User: The target is an N-acetyltransferase from Sphingobacteriaceae.

Target sequence: MDRIDLQFQTVELLSPDVKRQIMELWNLEYPAKLVHADLTAFEKYLHALEKPTHILVRLNDRIVGWATKFYRDQSRWFAIILSNSIHGQHIGSILMKQIKANESLLYGWVIDHDKDIKANGKQYISPLNFYLKQGFTVIEDERLELATLSAVKIVWFEQEYNIE

Starting binder sequence: DKAIIKAINKAIDKLLTIYQVLKKMVEFLEKFSDDDSDFGKFLLKILKKMLKVVQRILKKLQDINYKLYKNKSNESHDQ

Structure prediction before any mutation:
Amino acid sequence: MDRIDLQFQTVELLSPDVKRQIMELWNLEYPAKLVHADLTAFEKYLHALEKPTHILVRLNDRIVGWATKFYRDQSRWFAIILSNSIHGQHIGSILMKQIKANESLLYGWVIDHDKDIKANGKQYISPLNFYLKQGFTVIEDERLELATLSAVKIVWFEQEYNIE
Amino acid sequence: DKAIIKAINKAIDKLLTIYQVLKKMVEFLEKFSDDDSDFGKFLLKILKKMLKVVQRILKKLQDINYKLYKNKSNESHDQ
């Protein structure tokens, strides 16, 4: 409701408690068909990430946001989850600035429709407009289509290169 | 419309590859080249100019891609 003091923490390794909190955030905020059944399943997902760097958003000791950037096919990729409880505070933009730090090119998969339902029965609203405002470009003919996911590829590249 | 969007996406993809190659070449020359070399300084200047041109073209294609995407989305909701 009011502006809240959030702490951003960048880590390379996740403790078991942090993994559990991120999994719970994932299962709450992403479409229900993407949920991880248990911590073992979420750890398999994390283990598949190549050299991940994680950014945690904490409200006191509770994790209310998570981002990760990792390598895939020698390119830098990312993902973000923010709790719905963080309203009107530009937290997504702050987190995106940290994700972009030291990167010249970032790829992501984004659900570009509103047809999915979260575990709490509420609609999962596509975050695509947020990424467009953050300077991402949609590569419309590159899609990830799985039984559980329909998403489009997005890319961000460094807009200013100081040449002196 | 679909053909144009695919062409723009292909152009963006190819230019991003070129951008990454040029950026790696610039980084290599800055890290391993002797700054006192006249040839190295000249080559670095050329590569940085090419990088800036590619980046500017990518920006224009990104703007076109965004406008085409927004028009497609709005037309889908027209009655």

Advisor: All structures and binding effects discussed here are computed by a prediction model, not measured in a laboratory.

User: The first trial changes the binder's tyrosine 69 to glycine. Is this variant predicted to be the better binder?

Advisor: No, it is predicted worse. Neither version is placed reliably on the target, so contacts cannot explain why. Glycine may destabilize the binder's second helix, where this residue sits. The starting design remains the running best.

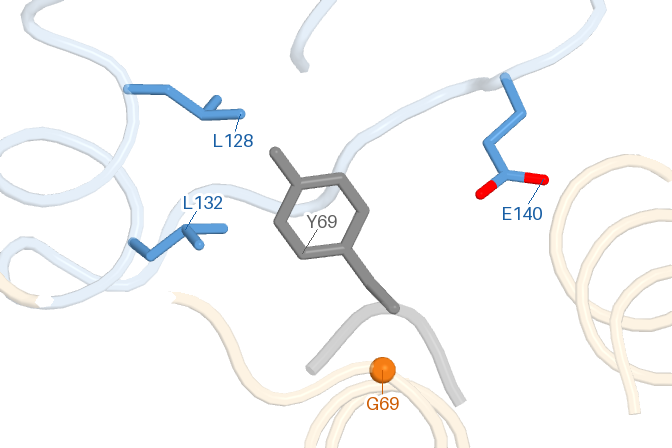
Tyrosine 69 to glycine near target Leu128, Leu132 and Glu140, with the old side chain gray, the new one orange and target residues blue. In every panel, a dashed line is a polar contact in that particular model; the text goes by what most predictions agree on, which may be fewer bonds.

User: What is the expected affinity change for leucine 16 to phenylalanine, in the first helix, with lysine 48 to asparagine, in the second?

Advisor: A decrease, so both are dropped. The binder still has no dependable placement, leaving no contacts to compare and no way to separate the substitutions.

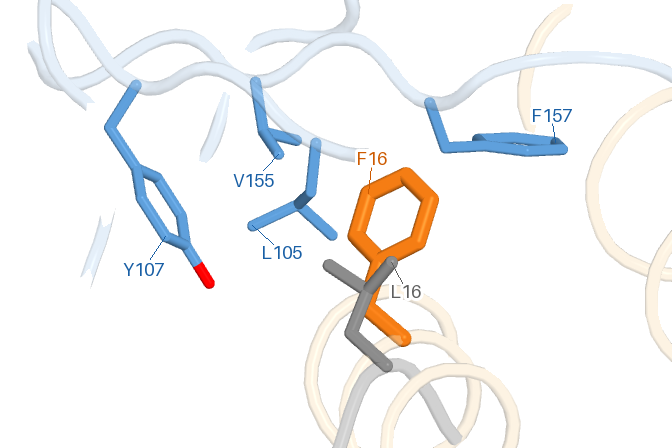
Leucine 16 to phenylalanine near target Leu105, Tyr107, Val155 and Phe157.

User: Is my colleague right that tyrosine 19 to phenylalanine is predicted to weaken binding?

Advisor: No, predicted binding is far stronger, and this becomes the running best. The binder now docks convincingly, with Phe19 of its first helix against the target's Ser104. Only a hydroxyl is removed, which suggests that this spot suits a ring without a polar tip.

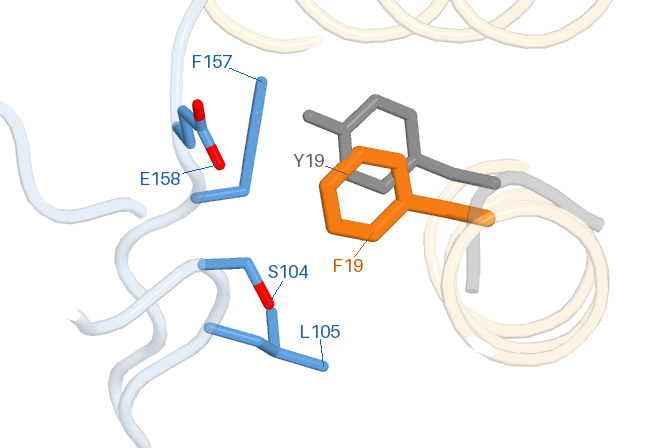
Tyrosine 19 to phenylalanine near target Ser104, Leu105, Phe157 and Glu158.

User: Is a variant with lysine 49 to leucine and lysine 52 to tyrosine predicted to bind better?

Advisor: No, it is predicted worse, and is set aside. In the second helix, Lys49 has no stable contact and Leu49 only grazes the target's Ile163. Lys52 lies against target Glu160, whereas Tyr52 rests on Ile163. The binder's Arg56 also stops packing against Glu160, a loss that may outweigh new contacts with target Gln159 and Tyr161.

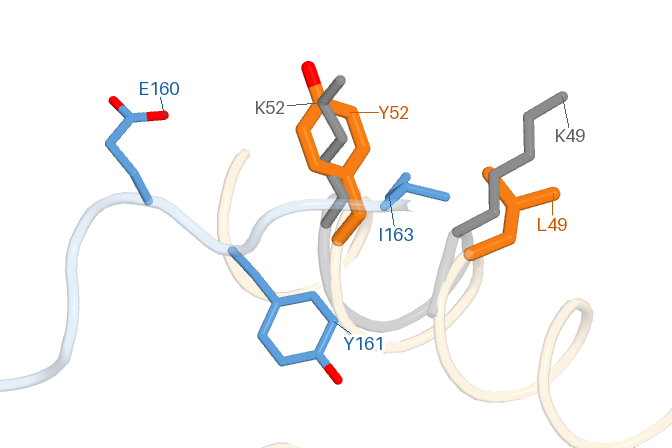
Lysine 52 to tyrosine and lysine 49 to leucine near target Glu160, Tyr161 and Ile163.

User: How is affinity expected to change with lysine 6 to tyrosine?

Advisor: Not appreciably, so the running best stands. Lys6, in the first helix, just brushes the target's Asp141, and Tyr6 packs against it. A ring on an acidic loop residue apparently adds little.

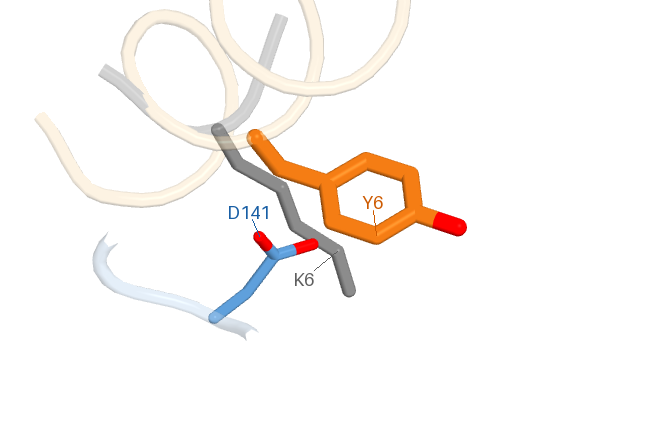
Lysine 6 to tyrosine beside target Asp141.

User: My colleague expects poorer binding from isoleucine 5 to tryptophan with leucine 16 to isoleucine. Do the predictions agree?

Advisor: Yes, predicted binding is far poorer, and the pair is discarded. In the running best, Ile5 rests on the target's Glu140, and Leu16 on the hydrophobic strand residues Val155 and Phe157. The variant no longer docks reliably. Tryptophan's bulk or isoleucine's branching near the backbone could each spoil the fit.

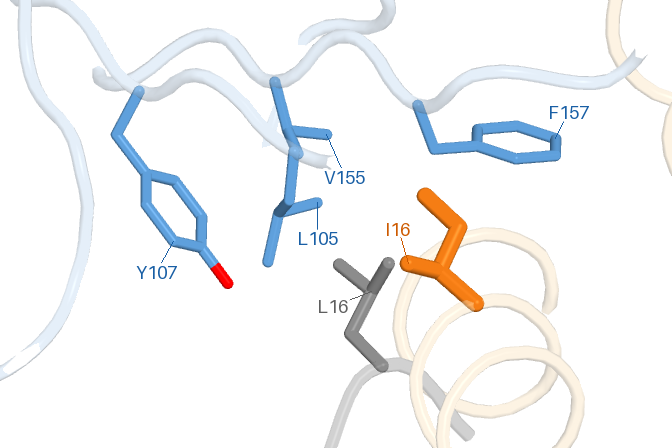
Leucine 16 to isoleucine near target Leu105, Tyr107, Val155 and Phe157.

User: Is arginine 56 to threonine predicted to improve binding?

Advisor: No, it is predicted far worse, so arginine stays. From the second helix, Arg56 lies along the target's Glu160 and forms a salt bridge with it. Threonine is short, uncharged and less suited to helices, any of which may explain why the binder's placement becomes uncertain.

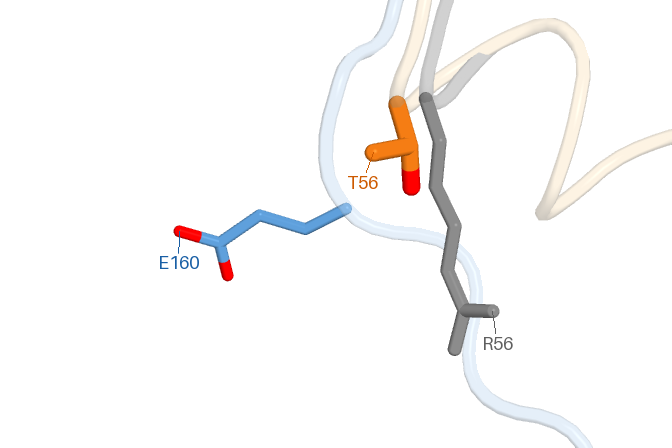
Arginine 56 to threonine beside target Glu160.

User: What affinity change is expected from isoleucine 5 to lysine with lysine 52 to tryptophan?

Advisor: A decrease, and neither is kept. Lys5 only skims the target's Glu140, where Ile5 packs. Trp52 trades target Glu160 for Ile163, as tyrosine does. The binder gains contact with target Tyr161, but its Asn9 leaves target Ile139 and its Arg56 loses Glu160, salt bridge included. Either substitution could be responsible.

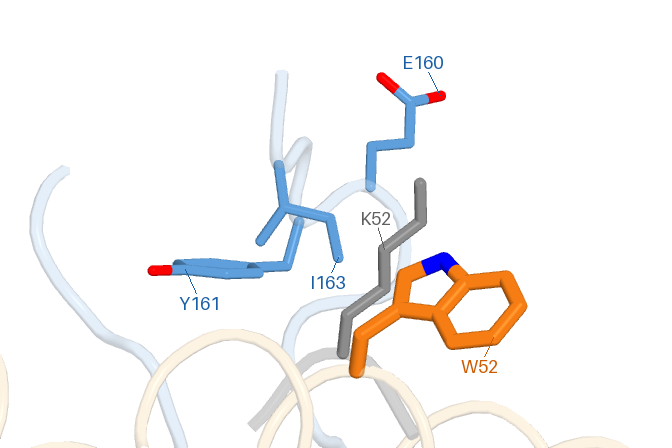
Lysine 52 to tryptophan near target Glu160, Tyr161 and Ile163.

User: Take lysine 49 to methionine, glutamine 62 to methionine and tyrosine 66 to alanine, all in the second helix. Is predicted binding weaker, as my colleague thinks?

Advisor: Yes, it is predicted weaker, so none carries forward. Position 49 has no lasting contact either way. Gln62 hydrogen-bonds to the target's Thr137 and the backbone of Gly135, and lies on Phe157. Met62 packs against Thr137, Val155 and Phe157, but makes no such bonds. Ala66 gives up tyrosine's contact with target Leu132 and merely brushes Thr137, while the binder's Arg56 loses target Glu160. Any of these losses could contribute.

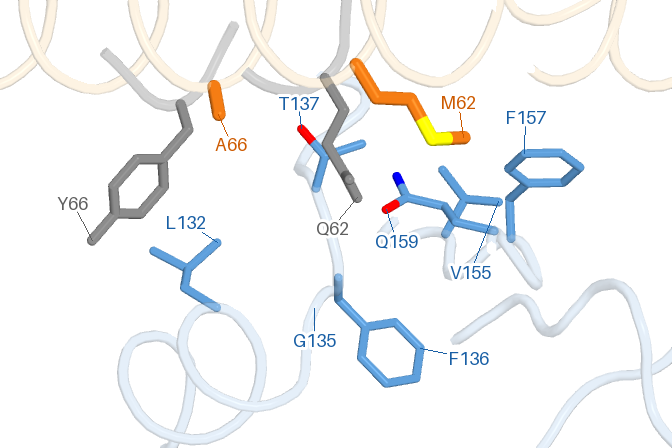
Glutamine 62 to methionine and tyrosine 66 to alanine near target Leu132, Gly135, Thr137, Val155 and Phe157.

User: Is the glutamine 20 to asparagine variant predicted to be the better binder?

Advisor: No, it is predicted worse, so glutamine stays. Both residues reach the target's Leu105 from the first helix, but only Gln20 hydrogen-bonds to target Ser75. Asparagine carries the same amide on a shorter arm, probably too short for that bond.

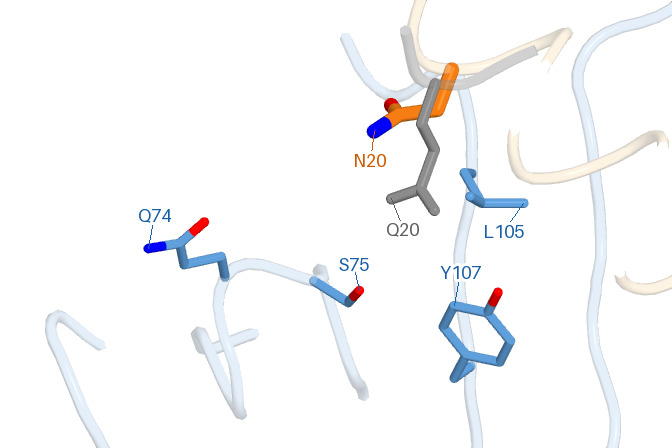
Glutamine 20 to asparagine near target Gln74, Ser75, Leu105 and Tyr107.

User: What is the expected effect on affinity of glutamine 62 to lysine?

Advisor: A large decrease, so it is rejected. The variant has no trustworthy placement. Glutamine's neutral amide can both donate and accept hydrogen bonds, which seems to suit the target's Gly135 and Thr137. Lysine only donates, and would put a charge beside target Phe157.

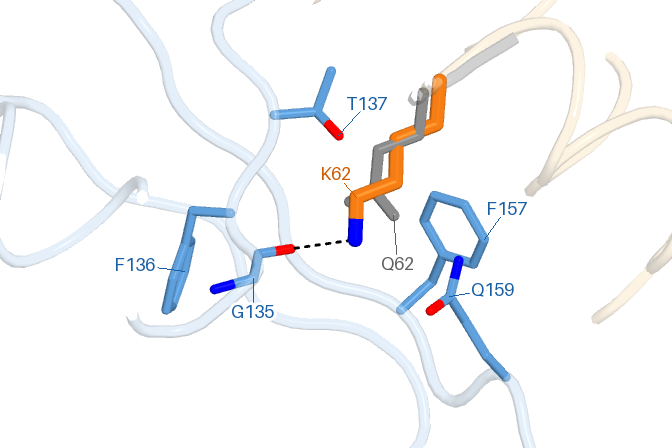
Glutamine 62 to lysine near target Gly135, Phe136, Thr137, Phe157 and Gln159.

User: My colleague suspects that lysine 6 to glutamate, lysine 24 to aspartate and lysine 45 to histidine together weaken binding. Is that the prediction?

Advisor: Yes, predicted binding is far weaker, and all are dropped. Lys6 and Lys24 only graze the target's Asp141 and Gln74 respectively, and Lys45 has no stable contact, yet reliable docking disappears. Those contacts explain little, but making the binder more negative may be costly against an acid-rich surface.

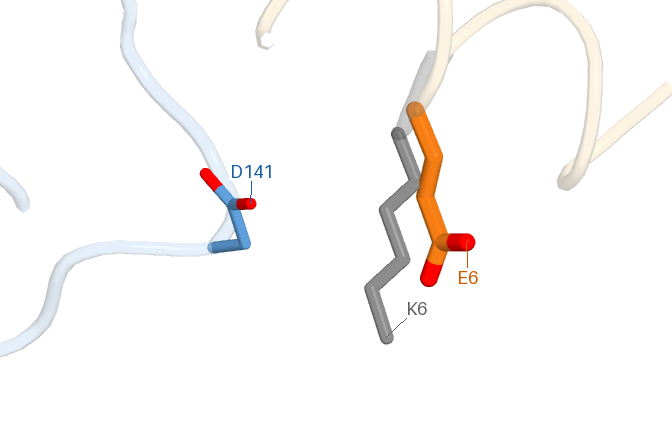
Lysine 6 to glutamate beside target Asp141.

User: Is aspartate 13 to lysine with serine 73 to glutamine predicted to give a better binder?

Advisor: Yes, it is predicted better, and both enter the running best. Asp13, in the first helix, sits close to the like charge of the target's Glu142. Lys13 forms salt bridges with target Asp141 and Glu142, and packs against Ile139 and Glu142. Position 73, in the second helix, makes no consistent contact either way. Turning repulsion into attraction is the likely explanation, though this trial does not isolate it.

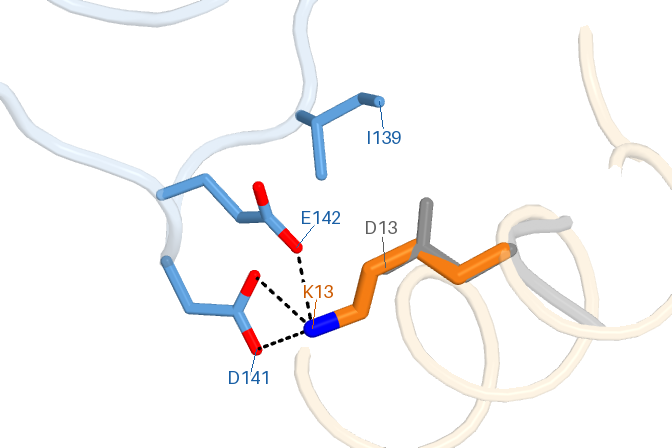
Aspartate 13 to lysine near target Ile139, Asp141 and Glu142.

User: What affinity change is expected for lysine 52 to glutamine, glutamine 55 to isoleucine and lysine 59 to arginine?

Advisor: An increase, making this the running best. These second-helix residues face the target's C-terminal stretch. Gln52 leaves target Glu160 to pack against Tyr161 and Ile163 and hydrogen-bond to the Tyr161 backbone. Ile55 exchanges glutamine's hydrogen bond to the target's Glu158 backbone for packing along Glu158, Gln159 and Tyr161. Where Lys59 only brushes target Phe157 and Gln159, Arg59 lies against both and hydrogen-bonds to Gln159's backbone and side chain.

The binder's Lys48 also gains target Tyr161 and Ile163, while its Arg56 loses the salt bridge to target Glu160. The closer fit apparently compensates, but no single substitution can claim the credit.

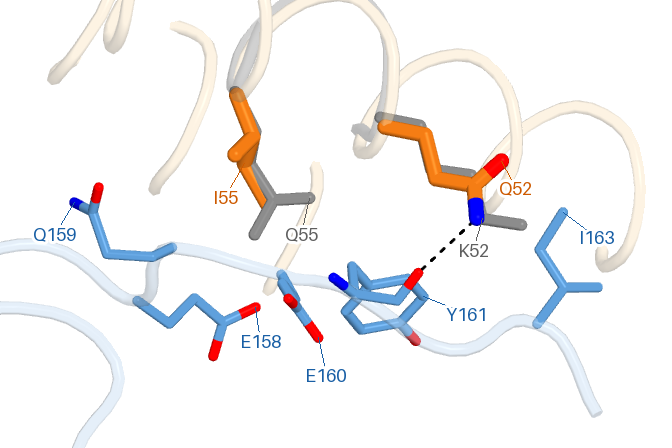
Glutamine 55 to isoleucine and lysine 52 to glutamine near target Glu158, Gln159, Glu160, Tyr161 and Ile163.

User: Is it true, as my colleague thinks, that leucine 58 to tyrosine is predicted to bind more poorly than the running best?

Advisor: Yes, far more poorly in the prediction, so leucine stays. Leu58, in the second helix, rests on the target's Phe157. Tyr58 keeps that contact, reaches Gln159 and hydrogen-bonds to the Gly135 backbone. However, the binder's Arg59 loses target Phe157 and its bond to the Gln159 side chain, and the binder's Gln62 loses its bond to target Thr137. The larger ring seems to displace its neighbors.

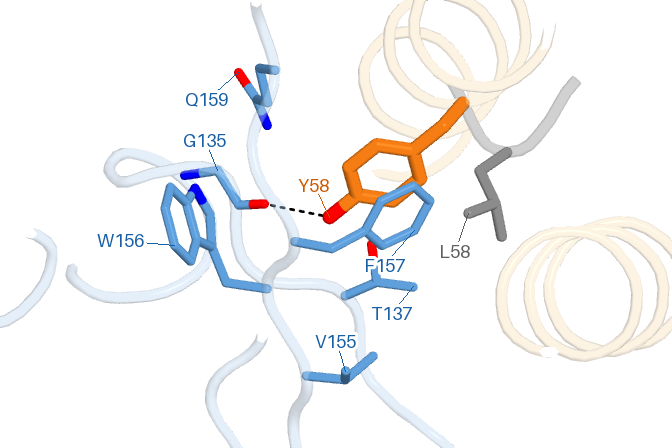
Leucine 58 to tyrosine near target Gly135, Thr137, Val155, Trp156, Phe157 and Gln159.

User: Is lysine 48 to arginine, with leucine 58 to tyrosine and lysine 70 to histidine, predicted to bind better?

Advisor: No, it is predicted far worse, and is discarded. Like the lysines they replace, Arg48 packs against the target's Tyr161 and Ile163, and His70 hydrogen-bonds to its Asn129. Tyr58 again bonds to the target's Gly135 backbone, and the binder's Arg59 suffers the same losses. Since tyrosine alone gives a large predicted drop, it is probably the main cause.

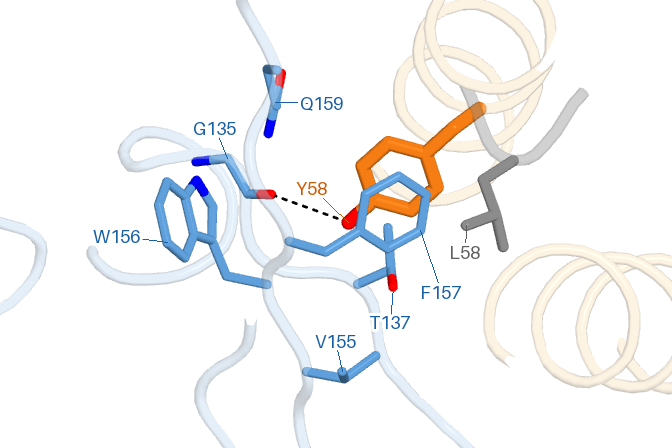
Leucine 58 to tyrosine near target Gly135, Thr137, Val155, Trp156, Phe157 and Gln159.

User: How is affinity expected to respond to lysine 13 to tyrosine?

Advisor: It decreases, so lysine stays. Tyr13 still packs against the target's Ile139 and Glu142, but a hydrogen bond to Glu142 replaces the salt bridges to Asp141 and Glu142. The binder's Lys70 also loses its bond to target Asn129. This acidic patch appears to prefer a positive charge to a neutral or negative residue.

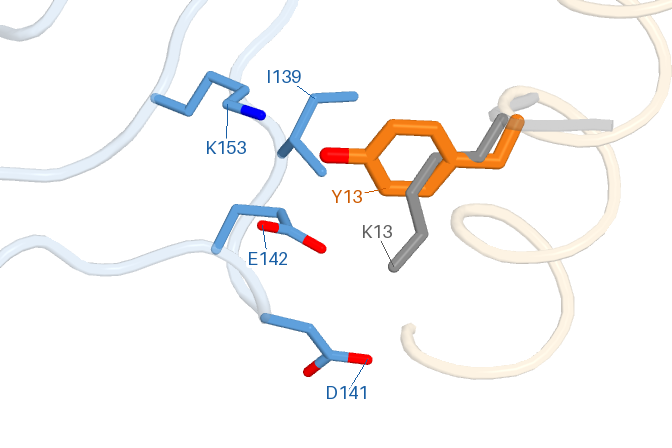
Lysine 13 to tyrosine near target Ile139, Asp141, Glu142 and Lys153.

User: Which design is best overall, and what does this target want from a binder?

Advisor: The best carries tyrosine 19 to phenylalanine, aspartate 13 to lysine, lysine 52 to glutamine, glutamine 55 to isoleucine, lysine 59 to arginine and serine 73 to glutamine. It docks with confidence and is predicted to bind far better than the start.

Final sequence: DKAIIKAINKAIKKLLTIFQVLKKMVEFLEKFSDDDSDFGKFLLKILKKMLQVVIRILRKLQDINYKLYKNKQNESHDQ

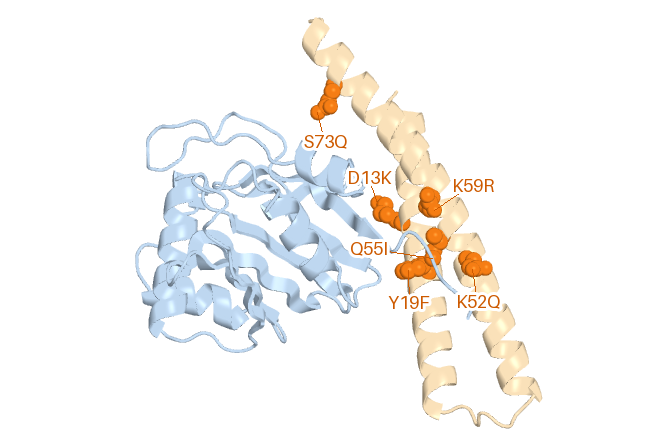
The final complex, with the target pale blue, the binder pale orange and side chains that differ from the start as orange spheres.

The predictions favor nonpolar side chains of well-matched size: binder Leu16 and Leu58 on target Phe157, Phe19 against target Ser104, and Ile55 along target Glu158, Gln159 and Tyr161. They favor hydrogen bonders with enough reach: binder Gln20 toward target Ser75, Gln52 toward the Tyr161 backbone, Arg59 toward Gln159, and Gln62 toward Gly135 and Thr137. Positive charge suits the target's acids, with binder Lys13 facing Asp141 and Glu142, Lys23 facing Glu158 and Lys72 facing Glu140. The binder's Tyr66 and Tyr69 cover target Leu132. Support for positions 16, 52, 55, 59 and 66 comes only from combined substitutions, and Lys23 and Lys72 are never varied.

The predictions argue against tyrosine at binder positions 19 and 58, asparagine at 20, threonine at 56, lysine at 62 and glycine at 69. Less certainly, they disfavor large rings at 52 and negative charge facing the target's acidic residues.